Substitutions in a nanobody against a Cthe_2314 family HEPN domain protein

The binder covered a helical surface on a Cthe_2314 family HEPN domain-containing protein from Pseudomonadota, where a small hydrophobic patch lay among acidic and neutral polar side chains. All structures and binding outcomes here were computed, not measured.

Target sequence: MSAIGKFIPKSGAECRIEIDNAFKNMSITLEYLKHQEYQGSSYKFSDHHSFHIENFLLRLTSVVDRSYLLAGSTMLMENSKIERLGGKSNINKELRLFSSTSVDILSKMEQSIAHLRESRNQVAHQAGFSSKNICILQAIENSELESISVKKITDFMSYDEIKKLVIKEPIEDFERVLSVMDDLVQQLINSLSFVYSGVVRHT

Starting nanobody, numbered sequentially along its 117 residues: QLQLVESGGGLVQAGGSMRLSCAASGFTDDYGIGWHRQAPGKQRELVAKIRRYVILYDDSVKGRFTISRDNTKNTVYLQMNSLKVEDTAVYYCAAFIFVGTTPVLYWGQGTQVTVSS

Backbone model:
Amino acid sequence: MSAIGKFIPKSGAECRIEIDNAFKNMSITLEYLKHQEYQGSSYKFSDHHSFHIENFLLRLTSVVDRSYLLAGSTMLMENSKIERLGGKSNINKELRLFSSTSVDILSKMEQSIAHLRESRNQVAHQAGFSSKNICILQAIENSELESISVKKITDFMSYDEIKKLVIKEPIEDFERVLSVMDDLVQQLINSLSFVYSGVVRHT
Amino acid sequence: QLQLVESGGGLVQAGGSMRLSCAASGFTDDYGIGWHRQAPGKQRELVAKIRRYVILYDDSVKGRFTISRDNTKNTVYLQMNSLKVEDTAVYYCAAFIFVGTTPVLYWGQGTQVTVSS
Repeated sequence: MSAIGKFIPKSGAECRIEIDNAFKNMSITLEYLKHQEYQGSSYKFSDHHSFHIENFLLRLTSVVDRSYLLAGSTMLMENSKIERLGGKSNINKELRLFSSTSVDILSKMEQSIAHLRESRNQVAHQAGFSSKNICILQAIENSELESISVKKITDFMSYDEIKKLVIKEPIEDFERVLSVMDDLVQQLINSLSFVYSGVVRHT
Repeated sequence: QLQLVESGGGLVQAGGSMRLSCAASGFTDDYGIGWHRQAPGKQRELVAKIRRYVILYDDSVKGRFTISRDNTKNTVYLQMNSLKVEDTAVYYCAAFIFVGTTPVLYWGQGTQVTVSS
């Protein structure tokens, strides 16, 4: 009782605060992603927009990582087993002994962001975020008017039309994924609360 | 007693605006709340929902509808702009909580919104 109470409430409370802050910060980032202009900067629109997309992607994946840490912390796992390479596998292995439901929820979190994994890995390896439409926008922003490649693009769509696509495309997906993730985090917290209370484990 | 009371529906011309309100009472935990709608002969569909920092809109209303929440009054609002005939429906306020992993929905009585051409 006392040892579990000392570790779980204190460590779990920190993980939950970090997750809540990540949701707040991602919501703020979505507000920036809706801007048509970034005033007061020597950097281009595409630089700012990519910066905010990168920030969102890193925070989104950190919610998944911190959800695993919350589960490991709830089970009083040693930090060396949860913070290193293979830590998620160790957490799932232990968690399955107490709650297969919690393992399933964590798996659903991973699947909800699976389509963003390549983009996030590029950001994590310091390659930055890139998409077709952002690359096109950058080419226009950084090119002279007489470039054949830029002229072919702008004959087809204006800079402002491409910019509207660049703004709209990530927002729809990010809002949906954020909502799905919020639901899954609440389900996980509820599932771990049952395990924490020391009540019956499912067989 | 858990209660949701909608107000603000009625008749409006296409291109017009309308604001719906939903007063929630009896909810003690952190809960999500939003709006669903049901057009004649169609299934009830989500319009918008809000929970803490997270807002979701149906694609058909993005940019036209805005959901907001006043926690001091336990009231959620749906501001509907640039209304279309296709928006004609009964609009239901809905609150949701999770009991374990199961979402539980609580419904209001609904308010009719009619958009005339």

Round 1 made V54N in CDR2, where the binder's Val54 rested against the target's Phe23, Leu178, Ser179 and Asp182. The predicted verdict on binding: greatly worsened. No reliable pose emerged, probably because a polar amide suited the hydrophobic patch poorly. The starting design remained the running best.

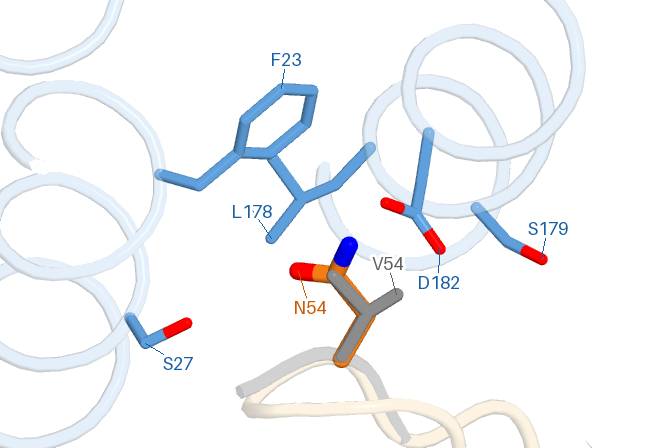
V54N overlaid on the earlier pose, with the old side chain gray, the new one orange, and target residues including Phe23, Leu178 and Asp182 blue. Throughout, dashed lines are the polar contacts of just the one model drawn; the discussion ignores those that don't recur across predictions.

Round 2 combined Y31M/P103E/L105Y, at CDR1 and CDR3 positions with no steady contact with the target. According to the prediction, the binder became far better at holding the target, and this became the running best. Met31 and Tyr105 found no lasting partners, Glu103 sat near the like-charged target Asp183, and the binder lost a hydrogen bond from Arg51 and packing from Phe98, both to target Gln186. These contacts did not explain the gain.

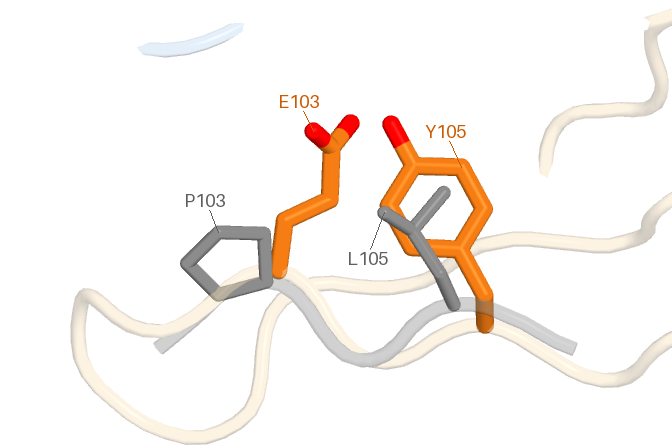
P103E and L105Y, with no target residue near enough to draw.

Round 3 tried Y53L/F98M. The binder's Tyr53 lay against target Phe23 and Lys24, and its Phe98 against target Asp183 and Gln187, with backbone hydrogen bonds to Ser27 and Asn190 respectively. With this pair, the binder was expected to bind much less avidly. It could not be placed with confidence, perhaps for want of flat aromatic packing, though neither substitution was isolated.

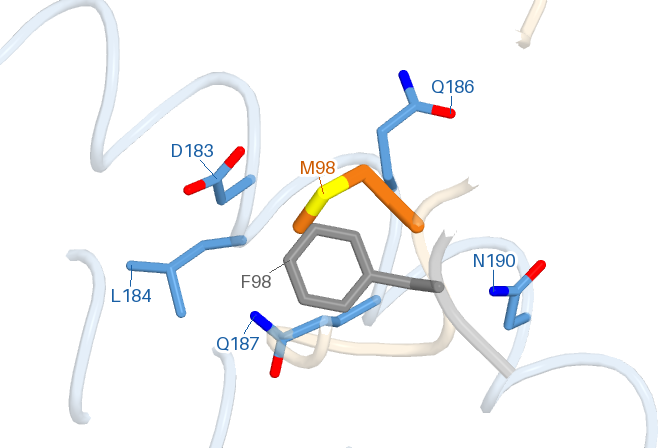
F98M overlaid on the earlier pose, beside target Asp183, Gln187 and Asn190.

Round 4 made L56K in CDR2, where leucine leaned on target Ser179. The computed verdict was that binding worsened. Lys56 only grazed Ser179 and the binder's Val54 lost its contact there, although Phe98 regained target Gln186. The branched leucine may have supported the local packing better than a flexible, charged chain.

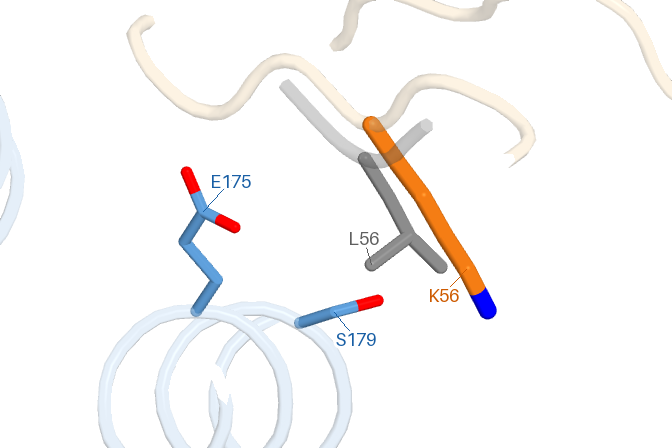
L56K beside target Glu175 and Ser179.

Round 5 paired F98K/T101Q in CDR3. Both old residues touched target Gln187, and Phe98 also met Asp183 and Asn190. The prediction made the binder far worse at holding the target. No dependable complex formed in the model. Lysine might have paired with target Asp183, but any such benefit apparently failed to offset losing the ring, the compact threonine or both.

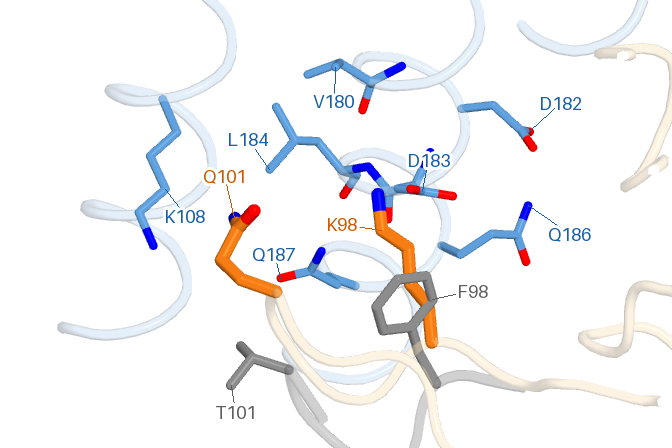
F98K/T101Q overlaid on the earlier pose, near target Asp183, Gln186 and Gln187.

Round 6 replaced the leucine lying against target Ser179 through L56Y. With tyrosine, the binder was expected to bind less avidly. Tyr56 kept that contact and the binder's Phe98 picked up target Gln186, so the contacts offered no clear reason for the decline.

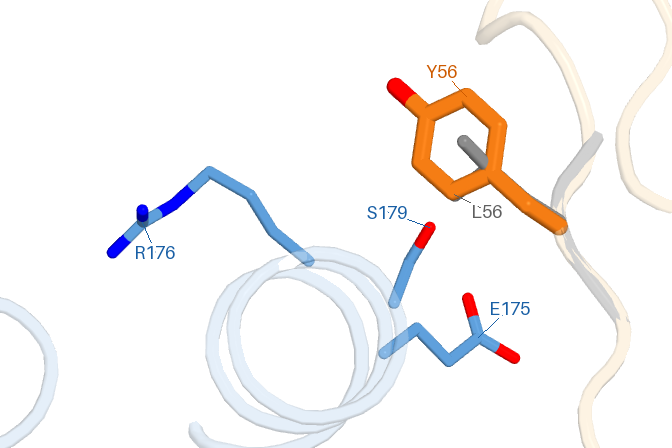
L56Y beside target Glu175, Arg176 and Ser179.

Round 7 made V54A/F98Y/T101D, changing the valine on the hydrophobic patch and both CDR3 residues resting on target Gln187. Predicted binding worsened sharply, and the pose was uncertain. Alanine may have underfilled the patch, and aspartate brought negative charge toward an acidic surface, but the effects could not be separated in this variant.

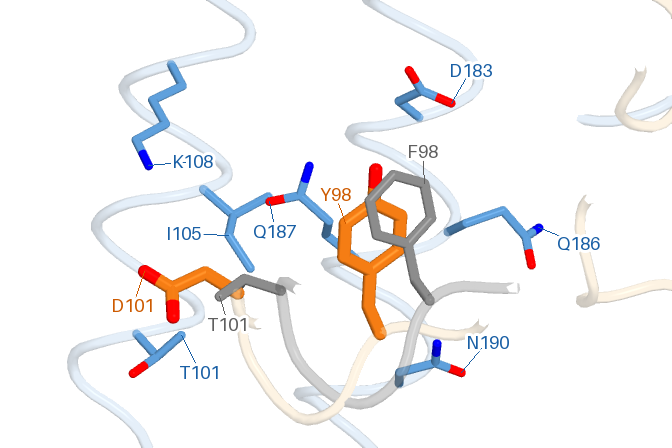
The binder's F98Y and T101D near target Lys108, Asp183, Gln187 and Asn190.

Round 8 took F98Y alone, at the ring covering target Asp183 and Gln187. According to the prediction, it made the binder worse at holding the target. Tyr98 kept both contacts and the backbone bond to target Asn190, and also reached Gln186. Partly burying the added hydroxyl may have cost more than the extra contact returned.

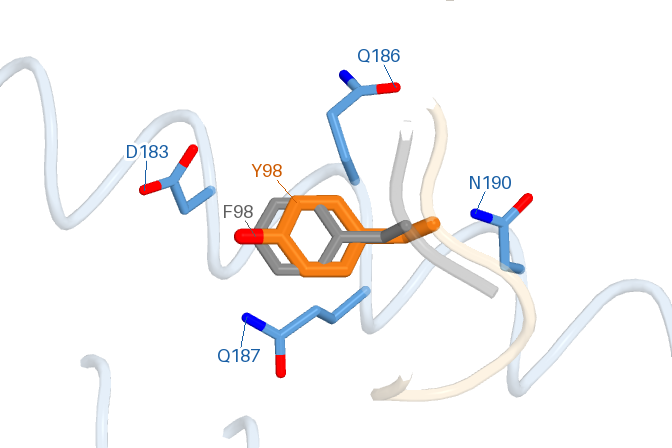
F98Y among target Asp183, Gln186, Gln187 and Asn190.

Round 9 combined L56Y/T101H, at residues touching target Ser179 and Gln187 respectively. The binder was expected to bind far less avidly. Tyr56 met target Arg176 and Ser179, while His101 only brushed Gln187 and the target's own Thr101. Since L56Y alone had cost less, the histidine probably added to the loss by fitting less closely than threonine.

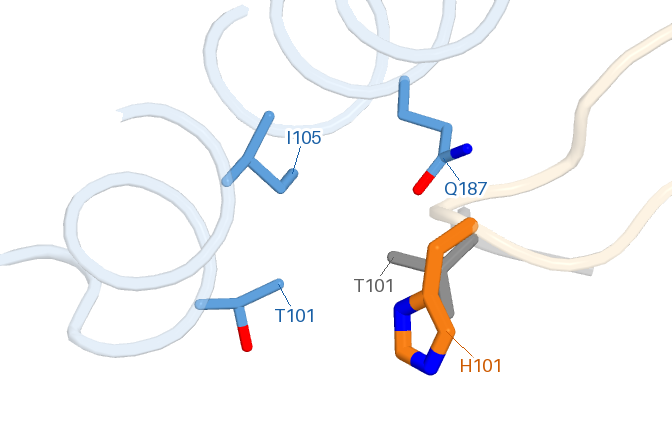
The binder's T101H beside the target's Thr101, Ile105 and Gln187.

Round 10 made Y53P, where tyrosine covered target Phe23 and Lys24 and bonded through its backbone to Ser27. The modelled verdict on binding: much worsened. There was no trustworthy pose. Proline lacks both an aromatic ring and a backbone NH, and may also have bent the loop.

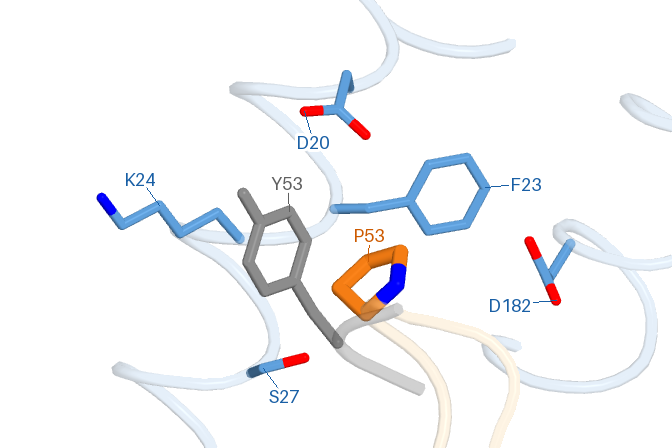
Y53P overlaid on the earlier pose, near target Phe23, Lys24 and Ser27.

Round 11 tried R51E. In the running best, Arg51 formed salt bridges with target Asp182 and Asp183 and lay along Gln186. The prediction left the binder far worse at holding the target. Its placement became unreliable, most likely because glutamate turned attraction to the two aspartates into repulsion.

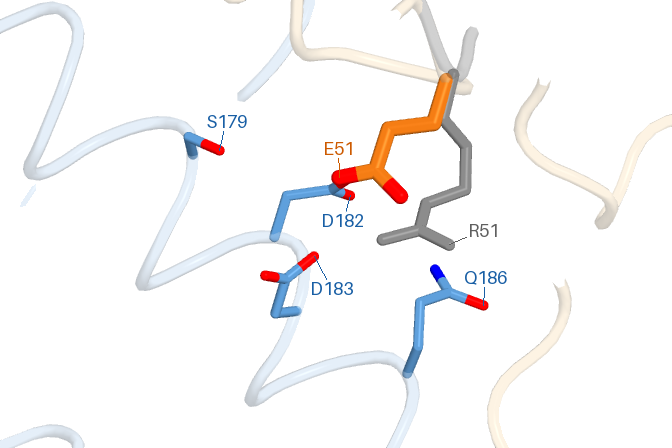
R51E overlaid on the earlier pose, facing target Asp182, Asp183 and Gln186.

Round 12 made Y53R at the ring resting on target Phe23 and Lys24. With arginine, much less avid binding was expected. No convincing pose was found. A positive charge beside target Lys24, together with the lost aromatic packing, was a plausible cause.

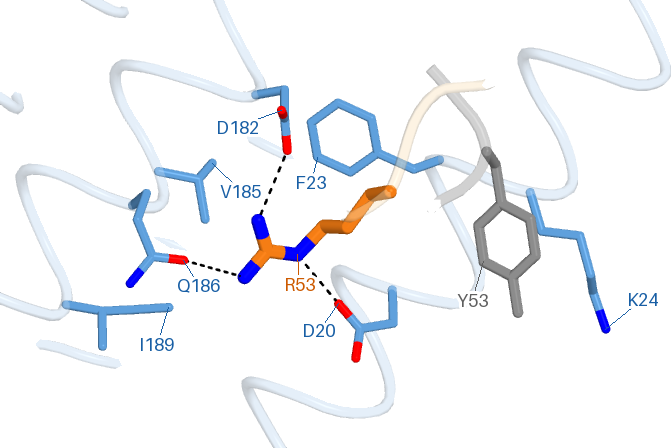
Y53R with target Asp20, Phe23, Lys24 and Asp182.

Round 13 combined R52E/Y53N/I97V. Arg52 formed salt bridges with target Asp20 and Asp182, Tyr53 met Phe23, Lys24 and Ser27, and Ile97 had no steady partner. Computed binding worsened greatly, with no settled arrangement of the complex. Charge reversal near the aspartates and loss of the ring were both likely contributors.

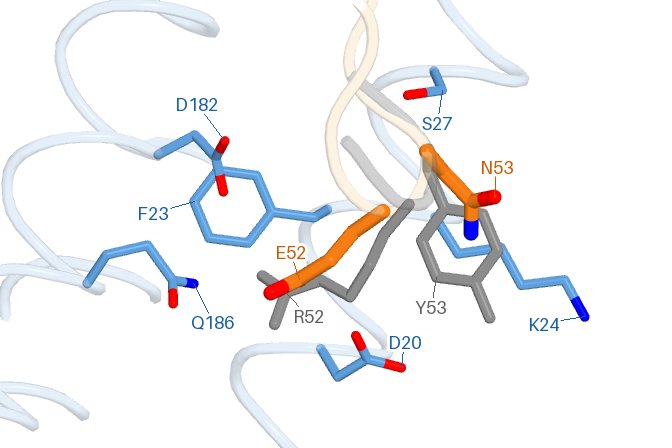
R52E and Y53N overlaid on the earlier pose, near target Asp20, Phe23 and Asp182.

Round 14 made V54F at the valine nestled against target Phe23, Leu178, Ser179 and Asp182. According to the prediction, the binder became far worse at holding the target. It had no reliable pose. Phenylalanine was probably too bulky, which together with V54N suggested a site selective for both size and hydrophobicity.

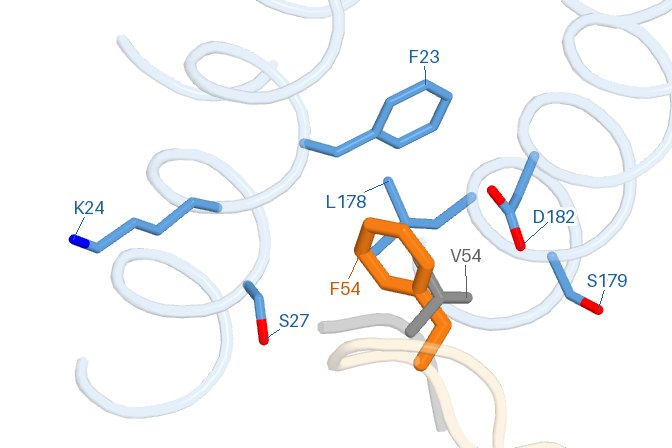
V54F among target Phe23, Leu178, Ser179 and Asp182.

Round 15 tried R52Q/V54H/G100N. Arg52 paired with target Asp20 and Asp182, Val54 sat on the hydrophobic patch, and Gly100 lightly touched target Gln187 and Asn190. The binder was expected to bind far less avidly, and its position was uncertain. A large, polar histidine at 54 fitted the earlier pattern, though no single substitution could be blamed.

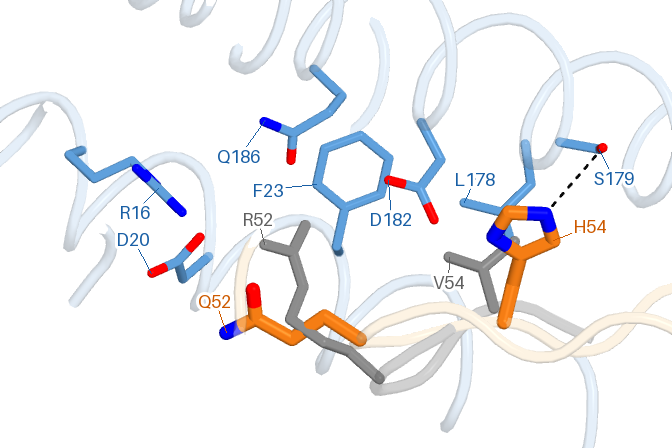
R52Q and V54H near target Asp20, Phe23, Leu178 and Asp182.

Round 16 took I97V alone, at a CDR3 residue without lasting target contact. The predicted verdict on binding: improved, making this the running best. Val97 had no steady contact either, so the interface gave no explanation. Removing one methyl group might have helped the loop settle.

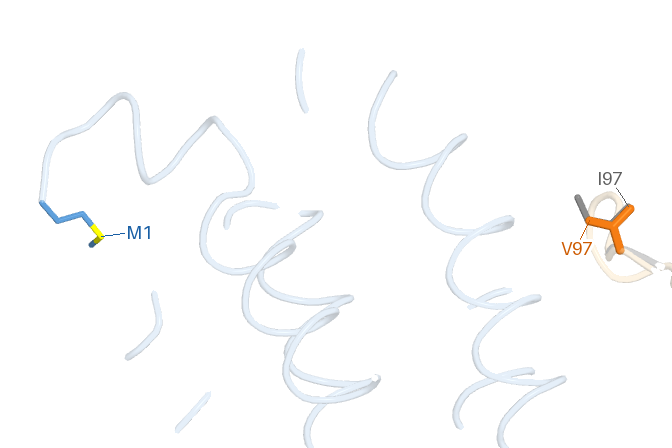
I97V with target Met1.

Round 17 combined Y53D/L56M/G100K. Tyr53 engaged target Phe23, Lys24 and Ser27, Leu56 touched Ser179, and the Gly100 backbone now bonded to target Asn190. The prediction made the binder much worse at holding the target. No credible pose remained. Removing the ring, or the backbone freedom of glycine, could have been responsible.

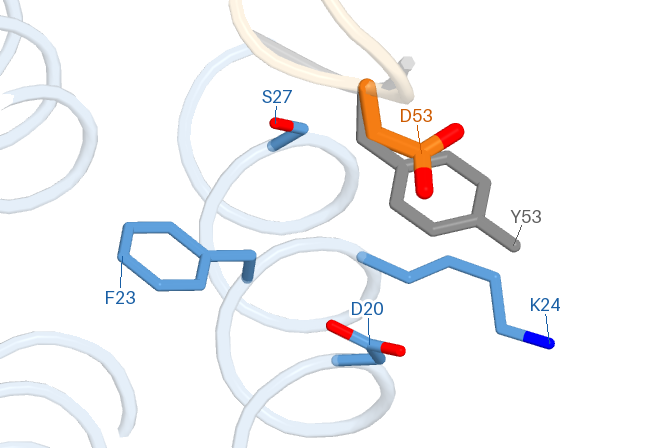
Y53D near target Asp20, Phe23, Lys24 and Ser27.

Round 18 made R52Q/E103L. In the running best, Arg52 had a salt bridge only to target Asp20, and Glu103 lay near target Asp183. With these substitutions, the binder was expected to bind more avidly, and both were kept. Gln52 hydrogen-bonded to Asp20, while Leu103 made no steady contact. Relief of charge repulsion may have helped while glutamine preserved a polar link, but neither change was tested alone.

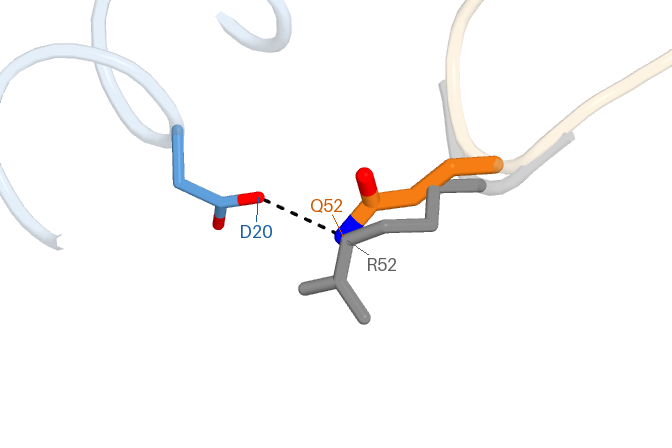
R52Q beside target Asp20.

The best design overall carried Y31M/R52Q/I97V/P103L/L105Y. It had a confidently modelled interface and was predicted to bind far better than the start.

Final sequence: QLQLVESGGGLVQAGGSMRLSCAASGFTDDMGIGWHRQAPGKQRELVAKIRQYVILYDDSVKGRFTISRDNTKNTVYLQMNSLKVEDTAVYYCAAFVFVGTTLVYYWGQGTQVTVSS

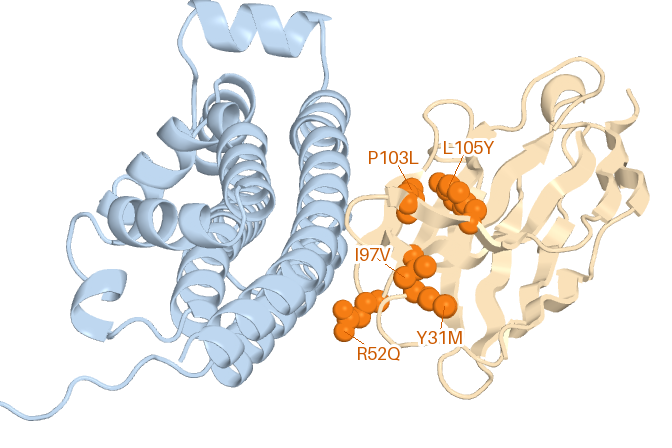
The whole final complex, with the target pale blue, the binder pale orange and side chains that differ from the start as orange spheres.

The predictions favored an interface carried by CDR2 and CDR3. In CDR2, that meant positive Lys49 and Arg51 facing target Asp183 and Asp182, although Lys49 was never varied. It also meant aromatic Tyr53 over target Phe23 and Lys24, small hydrophobic Val54 against Phe23 and Leu178, and Leu56 rather than lysine or tyrosine at Ser179. Binder position 52 could be a neutral hydrogen-bond donor to target Asp20, at least alongside Leu103.

In CDR3, the models preferred Phe98 and compact Thr101 against target Gln187, with the backbones of Phe98 and Gly100 bonding to target Asn190. They disfavored an acid at binder position 51, loss of the ring at 53, bulk or polarity at 54, and even an added hydroxyl at 98. Every predicted gain kept the central packing residues intact and included changes at the margins of the interface or outside it.